Fitting a nanobody to the helices of a CCR4-Not component

An arginine stands out from a helix of the target, a CCR4-Not complex component Not N-terminal domain-containing protein, offering a positive charge, hydrogen bond donors and a long flank to lean on. Around it lie lysines, acidic residues and a small hydrophobic patch. Here we follow a series of nanobody variants at this site, comparing each with the running best. All structures and binding outcomes are computed predictions, and none comes from an experiment.

The target sequence is: MAASRKLQGEIDRCLKKVTEGVETFEDIWKKVHNATNSNQKEKYEADLKKEIKKLQRLRDQIKSWIASGEIKDKSTLLDNRKLIETVSDNNSLFITLAF

The starting nanobody is: AVQLQASGGGFVQPGGSLRLSCAASGFTYDLQLMGWFRQAPGKEREFVSYIDLDDDDTYYEDSVKGRFTISRDNSKNTVYLQMNSLRAEDTATYYCAATDDPFFGADAEKYNYWGQGTQVTVSS

Computed backbone of the complex, before any changes:
């Protein structure tokens, strides 16, 4: 009982981070594509790489929970994994980082 | 590598206060959590508090809630533990720790980097 509640708390933290991380990723992605000089573009690309690494860690944790069998209702986890994968696939600059 | 330096321990009477500091140096770019653990002689190491470096959310072991406050200074890569209303059972060596794993921050095995510890003694 207590272990299940602790695990659910970590899942809730993870799902919040996915939502915020995707929003941050999309904001930075726009800055990369709107950058007016190479120094500015390089800065935003570094920020984007950092954000994609955070999203990849979240996806990897979600994959682990899906595989573990400790979670009965996996639908929300699967939705958020697909969200991260969609964000990664829609950005050709970082497709290789996602896989 | 990351180095952690804990300081601020000391002797204090019950009801007193101390503020611990943990300065992180080295390659701190990927750190996700920083926290405090404590260990009294003959006891297992126990979780005290951690802070999420991404969003500044804070988490506490039940016995210290309302008495201890974790915070940080982003410009100095430093985390603080303000300990108020100290009790004899708070006597321990306090260790700061850091990890690049954002999950299960109450579990000591999740932390890759540890400070040397600072002694807190609460006695009459």
């Amino acid at each position: 009982m207590a272990a299940s509640r602790k695990l659910q708390g970590e899942i809730d933290r993870c799902l919040k981070k996915v939502t915020e991380g995707v929003e941050t990723f999309e904001d930075i992605w726009k800055k990369v594509h709107n950058a007016t000089n190479s120094n500015q573009k390089e800065k935003y690309e570094a920020d984007l790489k950092k954000e994609i690494k955070k999203l990849q860690r979240l996806r990897d944790q979600i994959k682990s929970w899906i595989a573990s069998g400790e979670i009965k209702d996996k639908s929300t986890l699967l939705d958020n994994r697909k969200l991260i994968e969609t964000v990664s696939d829609n950005n050709s600059l970082f497709i290789t980082l996602a896989f | 590598a990351v180095q952690l330096q804990a300081s601020g321990g000391g002797f204090v009477q019950p009801g007193g206060s101390l503020r611990l500091s943990c300065a992180a140096s080295g390659f701190t770019y990927d750190l996700q959590l920083m926290g405090w653990f404590r260990q009294a002689p003959g006891k297992e190491r126990e979780f005290v508090s951690y802070i999420d470096l991404d969003d500044d959310d804070t988490y506490y072991e039940d016995s210290v809630k309302g008495r201890f406050t974790i915070s940080r200074d982003n410009s100095k890569n430093t985390v603080y533990l303000q300990m108020n209303s100290l009790r004899a059972e708070d006597t321990a060596t306090y260790y700061c720790a850091a990890t690049d794993d954002p999950f299960f921050g109450a579990d000591a095995e999740k932390y890759n980097y540890w400070g040397q510890g600072t002694q807190v003694t609460v006695s009459s």

Numbering runs sequentially along each chain, with no antibody scheme. In the starting model, the binder's CDR2 loop faces the positive charges: Asp52 pairs with that arginine, the target's Arg13, and with Lys17, while binder Asp54 and Asp57 reach target lysines. CDR3 lays Phe103 and Phe104 on the hydrophobic patch, and Tyr29 in CDR1 rests against the target's Lys50.

The first round makes D57Q in CDR2, and the predicted annotation is affinity-neutral. Binder Asp57 forms a salt bridge with the target's Lys16, whereas the uncharged glutamine finds no lasting partner. That bridge seems to contribute little, as is common for charge pairs that compete with water. The starting design remains the running best.

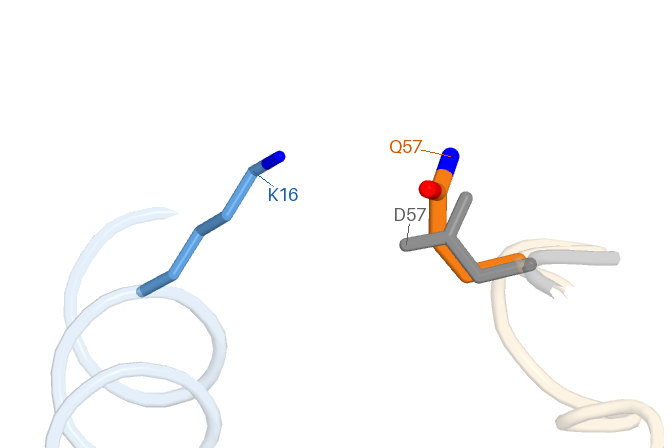
D57Q beside target Lys16, with the old side chain in gray, the new one in orange and the target in blue. The close-ups each come from a single predicted structure, whose polar contacts are dashed; the description keeps to bonds found in a majority of the models.

If you make F103N in CDR3, predicted binding goes down. Binder Phe103 nestles among the target's Cys14, Leu58, Gln61 and Trp65, and with asparagine there the nanobody cannot be placed reliably. A small polar amide is probably a poor cover for this largely nonpolar surface.

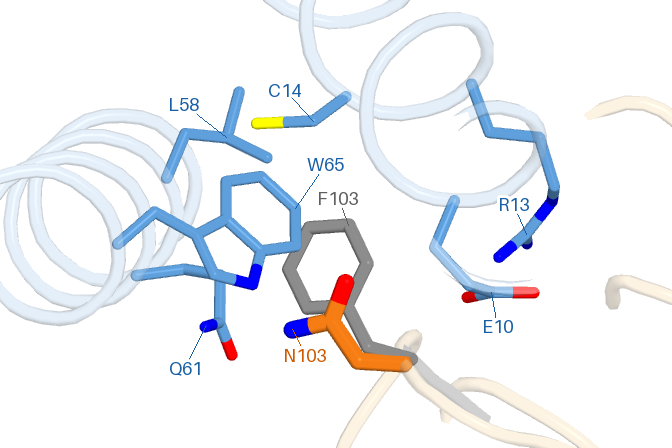
F103N laid onto the earlier design's pose, near target Cys14, Leu58, Gln61 and Trp65.

There is reason to expect that D52E, in CDR2, makes binding weaker. Binder Asp52 bridges to the target's Arg13 and Lys17, while the glutamate variant has no well-defined binding position. Since the charge is the same, the likely trouble is reach: an extra methylene may carry the carboxylate past the spot where it meets both partners.

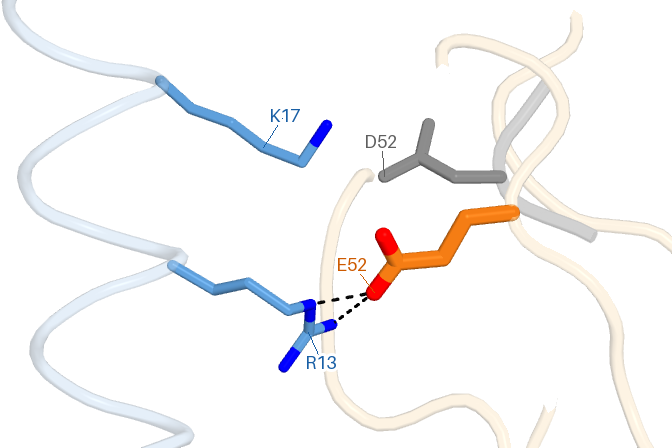
D52E with target Arg13 and Lys17.

The computed outcome of F103Y/F104A is a less stable complex. Binder Phe103 covers the patch around target Leu58, and Phe104 lies against the target's Lys6, Leu7, Glu10 and Trp65, with a backbone hydrogen bond to Glu10. The variant's placement is uncertain. Adding a hydroxyl to one ring and removing the other ring could each be costly, and this round cannot separate them.

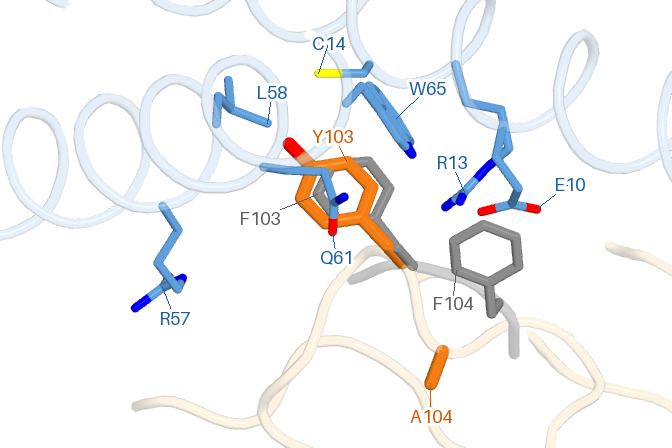
F103Y/F104A laid onto the earlier design's pose, near target Glu10, Cys14, Leu58, Gln61 and Trp65.

For Y50D/D52Y in CDR2, the predicted annotation is affinity-reducing. Binder Tyr50 only grazes the target's Glu10 and Arg13, while Asp52 pairs with Arg13 and Lys17. Exchanging the ring and the acid preserves the loop's net charge but yields no dependable model of the complex, which suggests that the location of the acid matters.

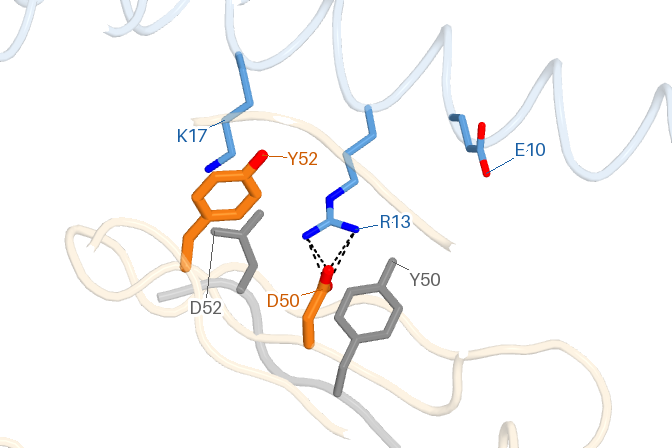
Y50D/D52Y with target Glu10, Arg13 and Lys17.

If you make D100E in CDR3, modelled binding goes up. Binder residue 100 only brushes the target's Arg57, whether as aspartate or as the longer glutamate, so the contacts do not explain the gain. The replacement is carried forward in the new running best.

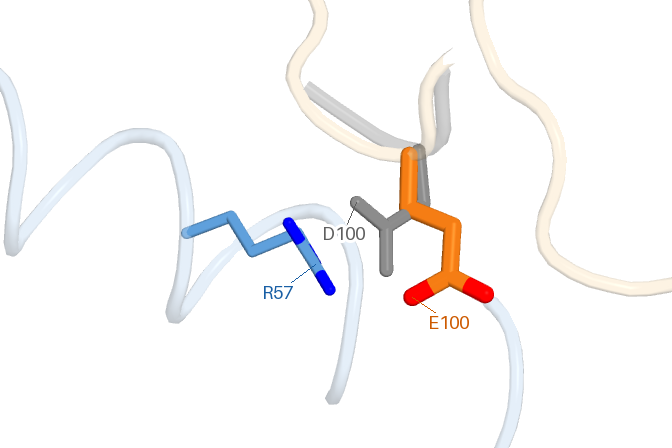
D100E with target Arg57.

There is reason to expect that D55E, in CDR2, makes binding much weaker. Binder Asp55 already sits near a like charge, the target's Glu20. The longer glutamate might bring the negative charges closer still, though the variant's position is too uncertain to confirm this. Asp55 stays.

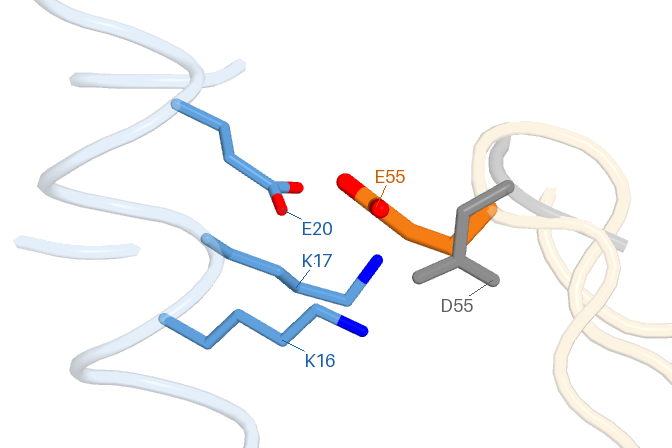
D55E laid onto the earlier design's pose, near target Lys16, Lys17 and Glu20.

F104M, in CDR3, is predicted to destabilize the complex. In the running best, binder Phe104 rests on the target's Leu7 and Glu10 and makes a backbone hydrogen bond to Glu10. The methionine variant settles into no clear arrangement. Methionine is hydrophobic too, so the broad, rigid face of the ring may be what this surface prefers.

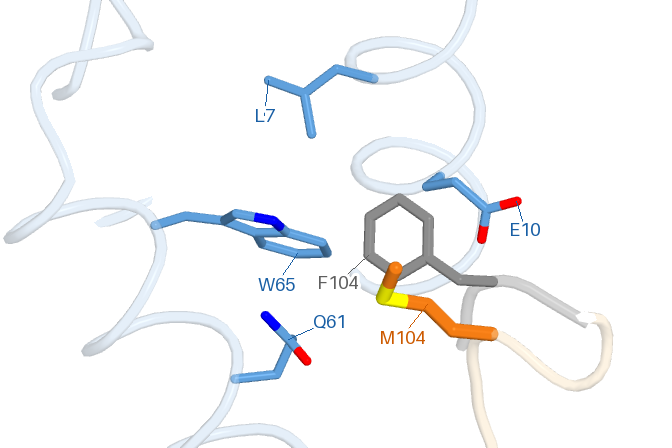
F104M with target Leu7, Glu10, Gln61 and Trp65.

Next door, F103L is predicted to be affinity-enhancing. Binder Leu103 touches the same target residues as the phenylalanine it replaces: Cys14, Leu58 and Gln61. The new contacts appear elsewhere. Binder Tyr29 gains a hydrogen bond to target Asp47, binder Gln32 meets target Lys54, and binder Pro102 meets target Lys17. Perhaps the smaller side chain still fills the patch while letting the nanobody sit more snugly. F103L joins D100E in the running best.

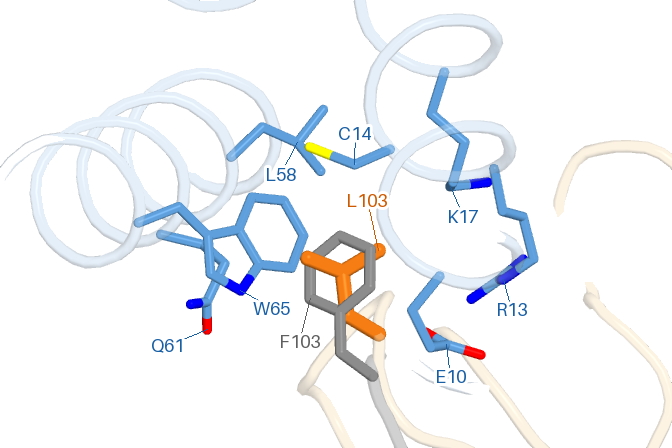
F103L among target Cys14, Lys17, Leu58, Gln61 and Trp65.

If you make L103Y in this binder, predicted binding drops sharply. Leucine's fit against the target's Cys14, Leu58 and Gln61 gives way to a complex that cannot be modelled with confidence. Tyrosine restores the bulk of a ring and adds a hydroxyl, which is plausibly hard to bury here without a partner.

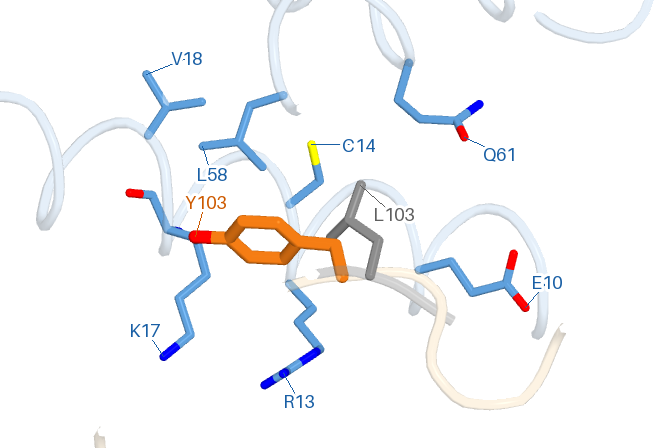
L103Y among target Cys14, Val18, Leu58 and Gln61.

There is reason to expect that Y59F, in CDR2, makes binding neither stronger nor weaker. Either ring lies against the target's Arg13, so the hydroxyl appears dispensable. Binder Glu100 also picks up a backbone hydrogen bond to target Arg57, without evident benefit, and the running best keeps its tyrosine.

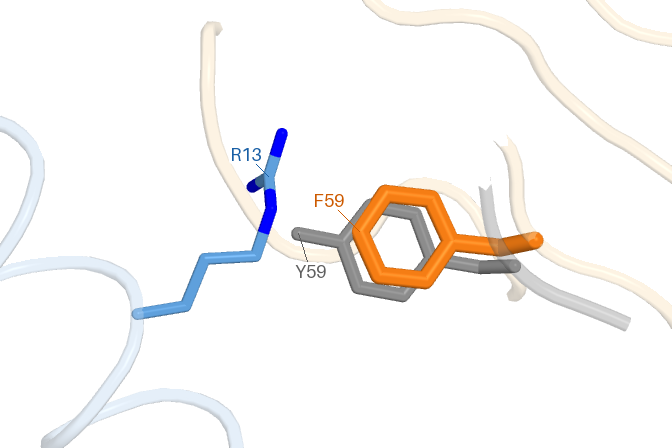
Y59F with target Arg13.

Y59Q leaves the computed stability of the complex about the same. Glutamine gives up the ring's contact with target Arg13, and nearby charges change partners: binder Asp57 switches from target Lys16 to Arg13, and binder Asp55 pairs with target Lys17. Binder Glu100 again gains its backbone bond to target Arg57. These shifts may offset the loss, or the ring may simply matter little. The replacement is not kept.

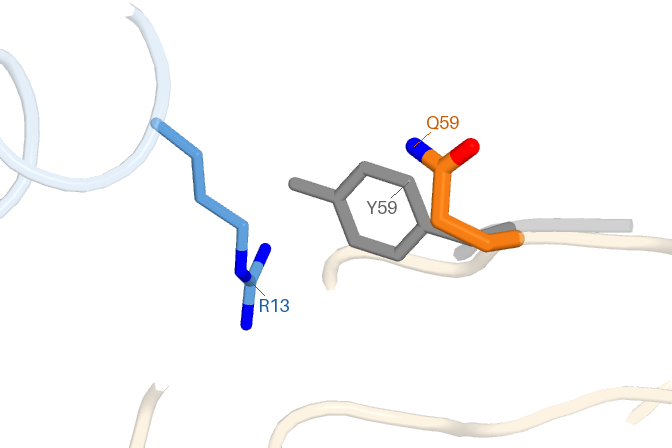
Y59Q with target Arg13.

The predicted annotation for D55I is affinity-reducing. Isoleucine removes the binder's negative charge beside target Glu20, but it only skims Glu20 and Lys16, and binder Pro102 loses touch with target Leu58. Relieving repulsion is apparently not enough, perhaps because a greasy, branched side chain gains little among charged neighbours.

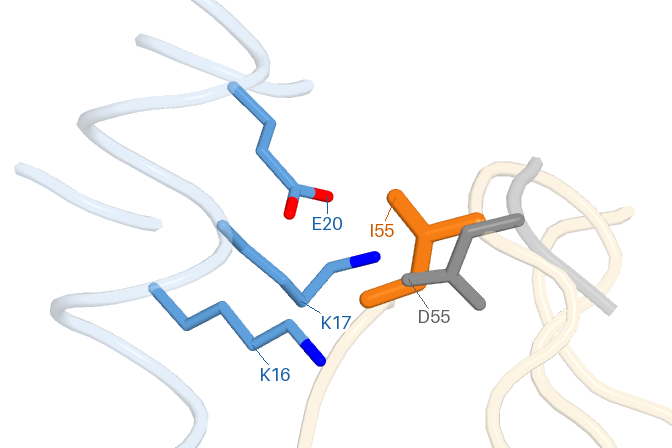
D55I with target Lys16, Lys17 and Glu20.

If you make L103A, expected binding falls a long way. Binder Leu103 reaches the target's Cys14, Leu58 and Gln61, whereas the alanine variant finds no convincing position. A lone methyl group probably leaves the patch unfilled, so the benefit of being smaller than phenylalanine has a limit.

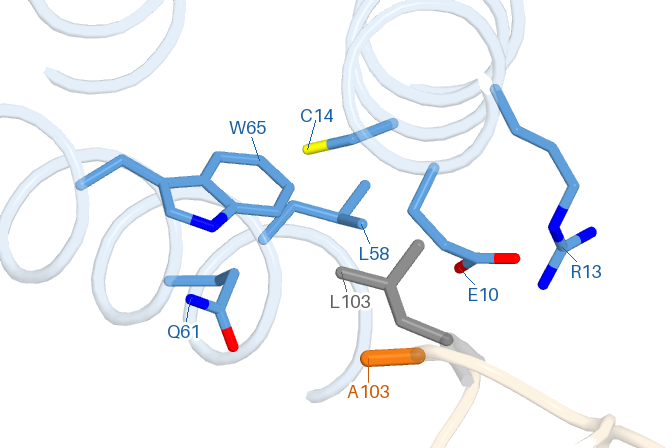
L103A laid onto the earlier design's pose, near target Cys14, Leu58, Gln61 and Trp65.

There is reason to expect that D54R/L103N makes binding far weaker. In CDR2, binder Asp54 pairs with the target's Lys54, and arginine would confront that lysine with a like charge. In CDR3, asparagine puts a polar group where leucine meets target Cys14, Leu58 and Gln61. No reliable complex emerges. Asparagine at 103 is already unfavorable alone in an earlier round, so the cost of D54R itself is unknown.

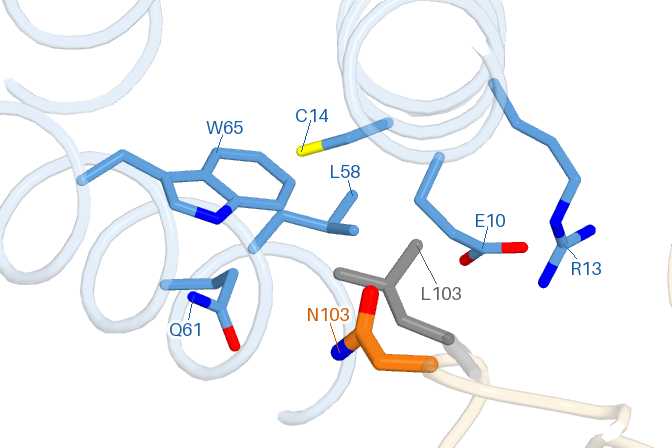
L103N laid onto the earlier design's pose, near target Cys14, Leu58, Gln61 and Trp65.

The modelled outcome of D55R/D107W is a more stable complex. Where binder Asp55 faces a like charge, Arg55 lies along the target's Glu20, hydrogen bonds to its backbone and to Thr24, and forms a salt bridge with Glu23. A long, positive side chain seems to suit this acidic stretch in a way that glutamate and isoleucine do not. In CDR3, Asp107 has no steady partner in the running best, while Trp107 spreads its ring over the target's Lys6 and Glu10.

Elsewhere, binder Tyr50 comes to rest on target Arg13 and binder Asp101 pairs with target Arg57, although binder Asp57 now sits near the like charge of target Glu20. Binder Gln32 lets go of target Lys54, and binder Pro102 of target Lys17 and Leu58. Neither replacement is tested alone, so the credit belongs to the pair, and both enter the running best.

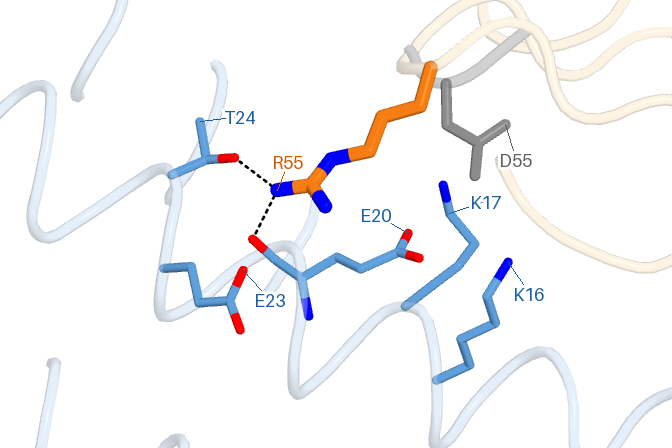
D55R with target Lys16, Lys17, Glu20, Glu23 and Thr24.

For D52N, the predicted annotation is strongly affinity-reducing. Asparagine has nearly the shape of binder Asp52 but cannot form its salt bridges with the target's Arg13 and Lys17, and the variant's placement becomes unclear. Read alongside D52E, this suggests that the position needs both the negative charge and the short reach. Asp52 stays.

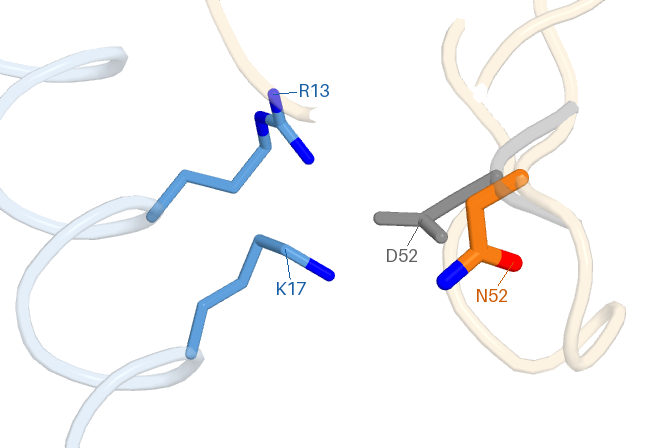
D52N laid onto the earlier design's pose, near target Arg13 and Lys17.

The best design overall carries D55R/D100E/F103L/D107W. It is predicted to bind far better than the starting nanobody, and its interface is modelled with confidence.

Its sequence is: AVQLQASGGGFVQPGGSLRLSCAASGFTYDLQLMGWFRQAPGKEREFVSYIDLDRDDTYYEDSVKGRFTISRDNSKNTVYLQMNSLRAEDTATYYCAATEDPLFGAWAEKYNYWGQGTQVTVSS

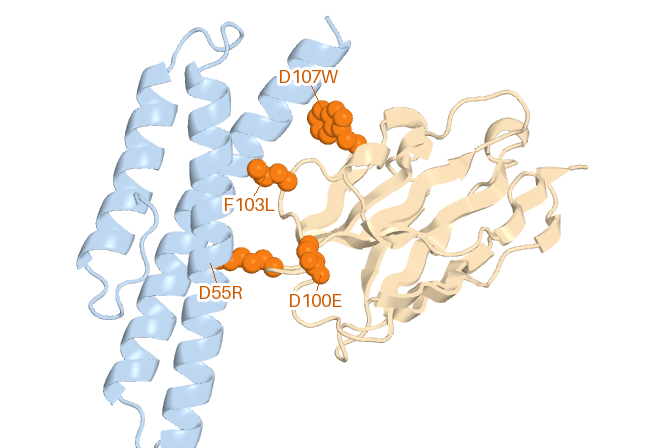
The whole final complex, with the target in pale blue, the binder in pale orange and the side chains that differ from the start as orange spheres.

The predictions favor a binder that combines a closely sized hydrophobic contact with well-placed charges. In CDR3, they prefer leucine at 103 against the target's Cys14, Leu58 and Gln61, with phenylalanine second, and phenylalanine over methionine at 104. In CDR2, they call for aspartate at 52, facing the target's Arg13 and Lys17. The best design also keeps Asp54 beside target Lys17 and Lys54, though its contribution is not isolated.

Around that core, the predictions favor arginine at binder position 55, reaching the target's Glu20, Glu23 and Thr24, together with tryptophan at 107 over target Lys6 and Glu10. Glutamate is preferred at 100 for no clear structural reason, and positions 57 and 59 tolerate the replacements tried. The things to avoid are a tiny or polar side chain or a tyrosine at 103, a longer or uncharged residue at 52, and glutamate or isoleucine at 55.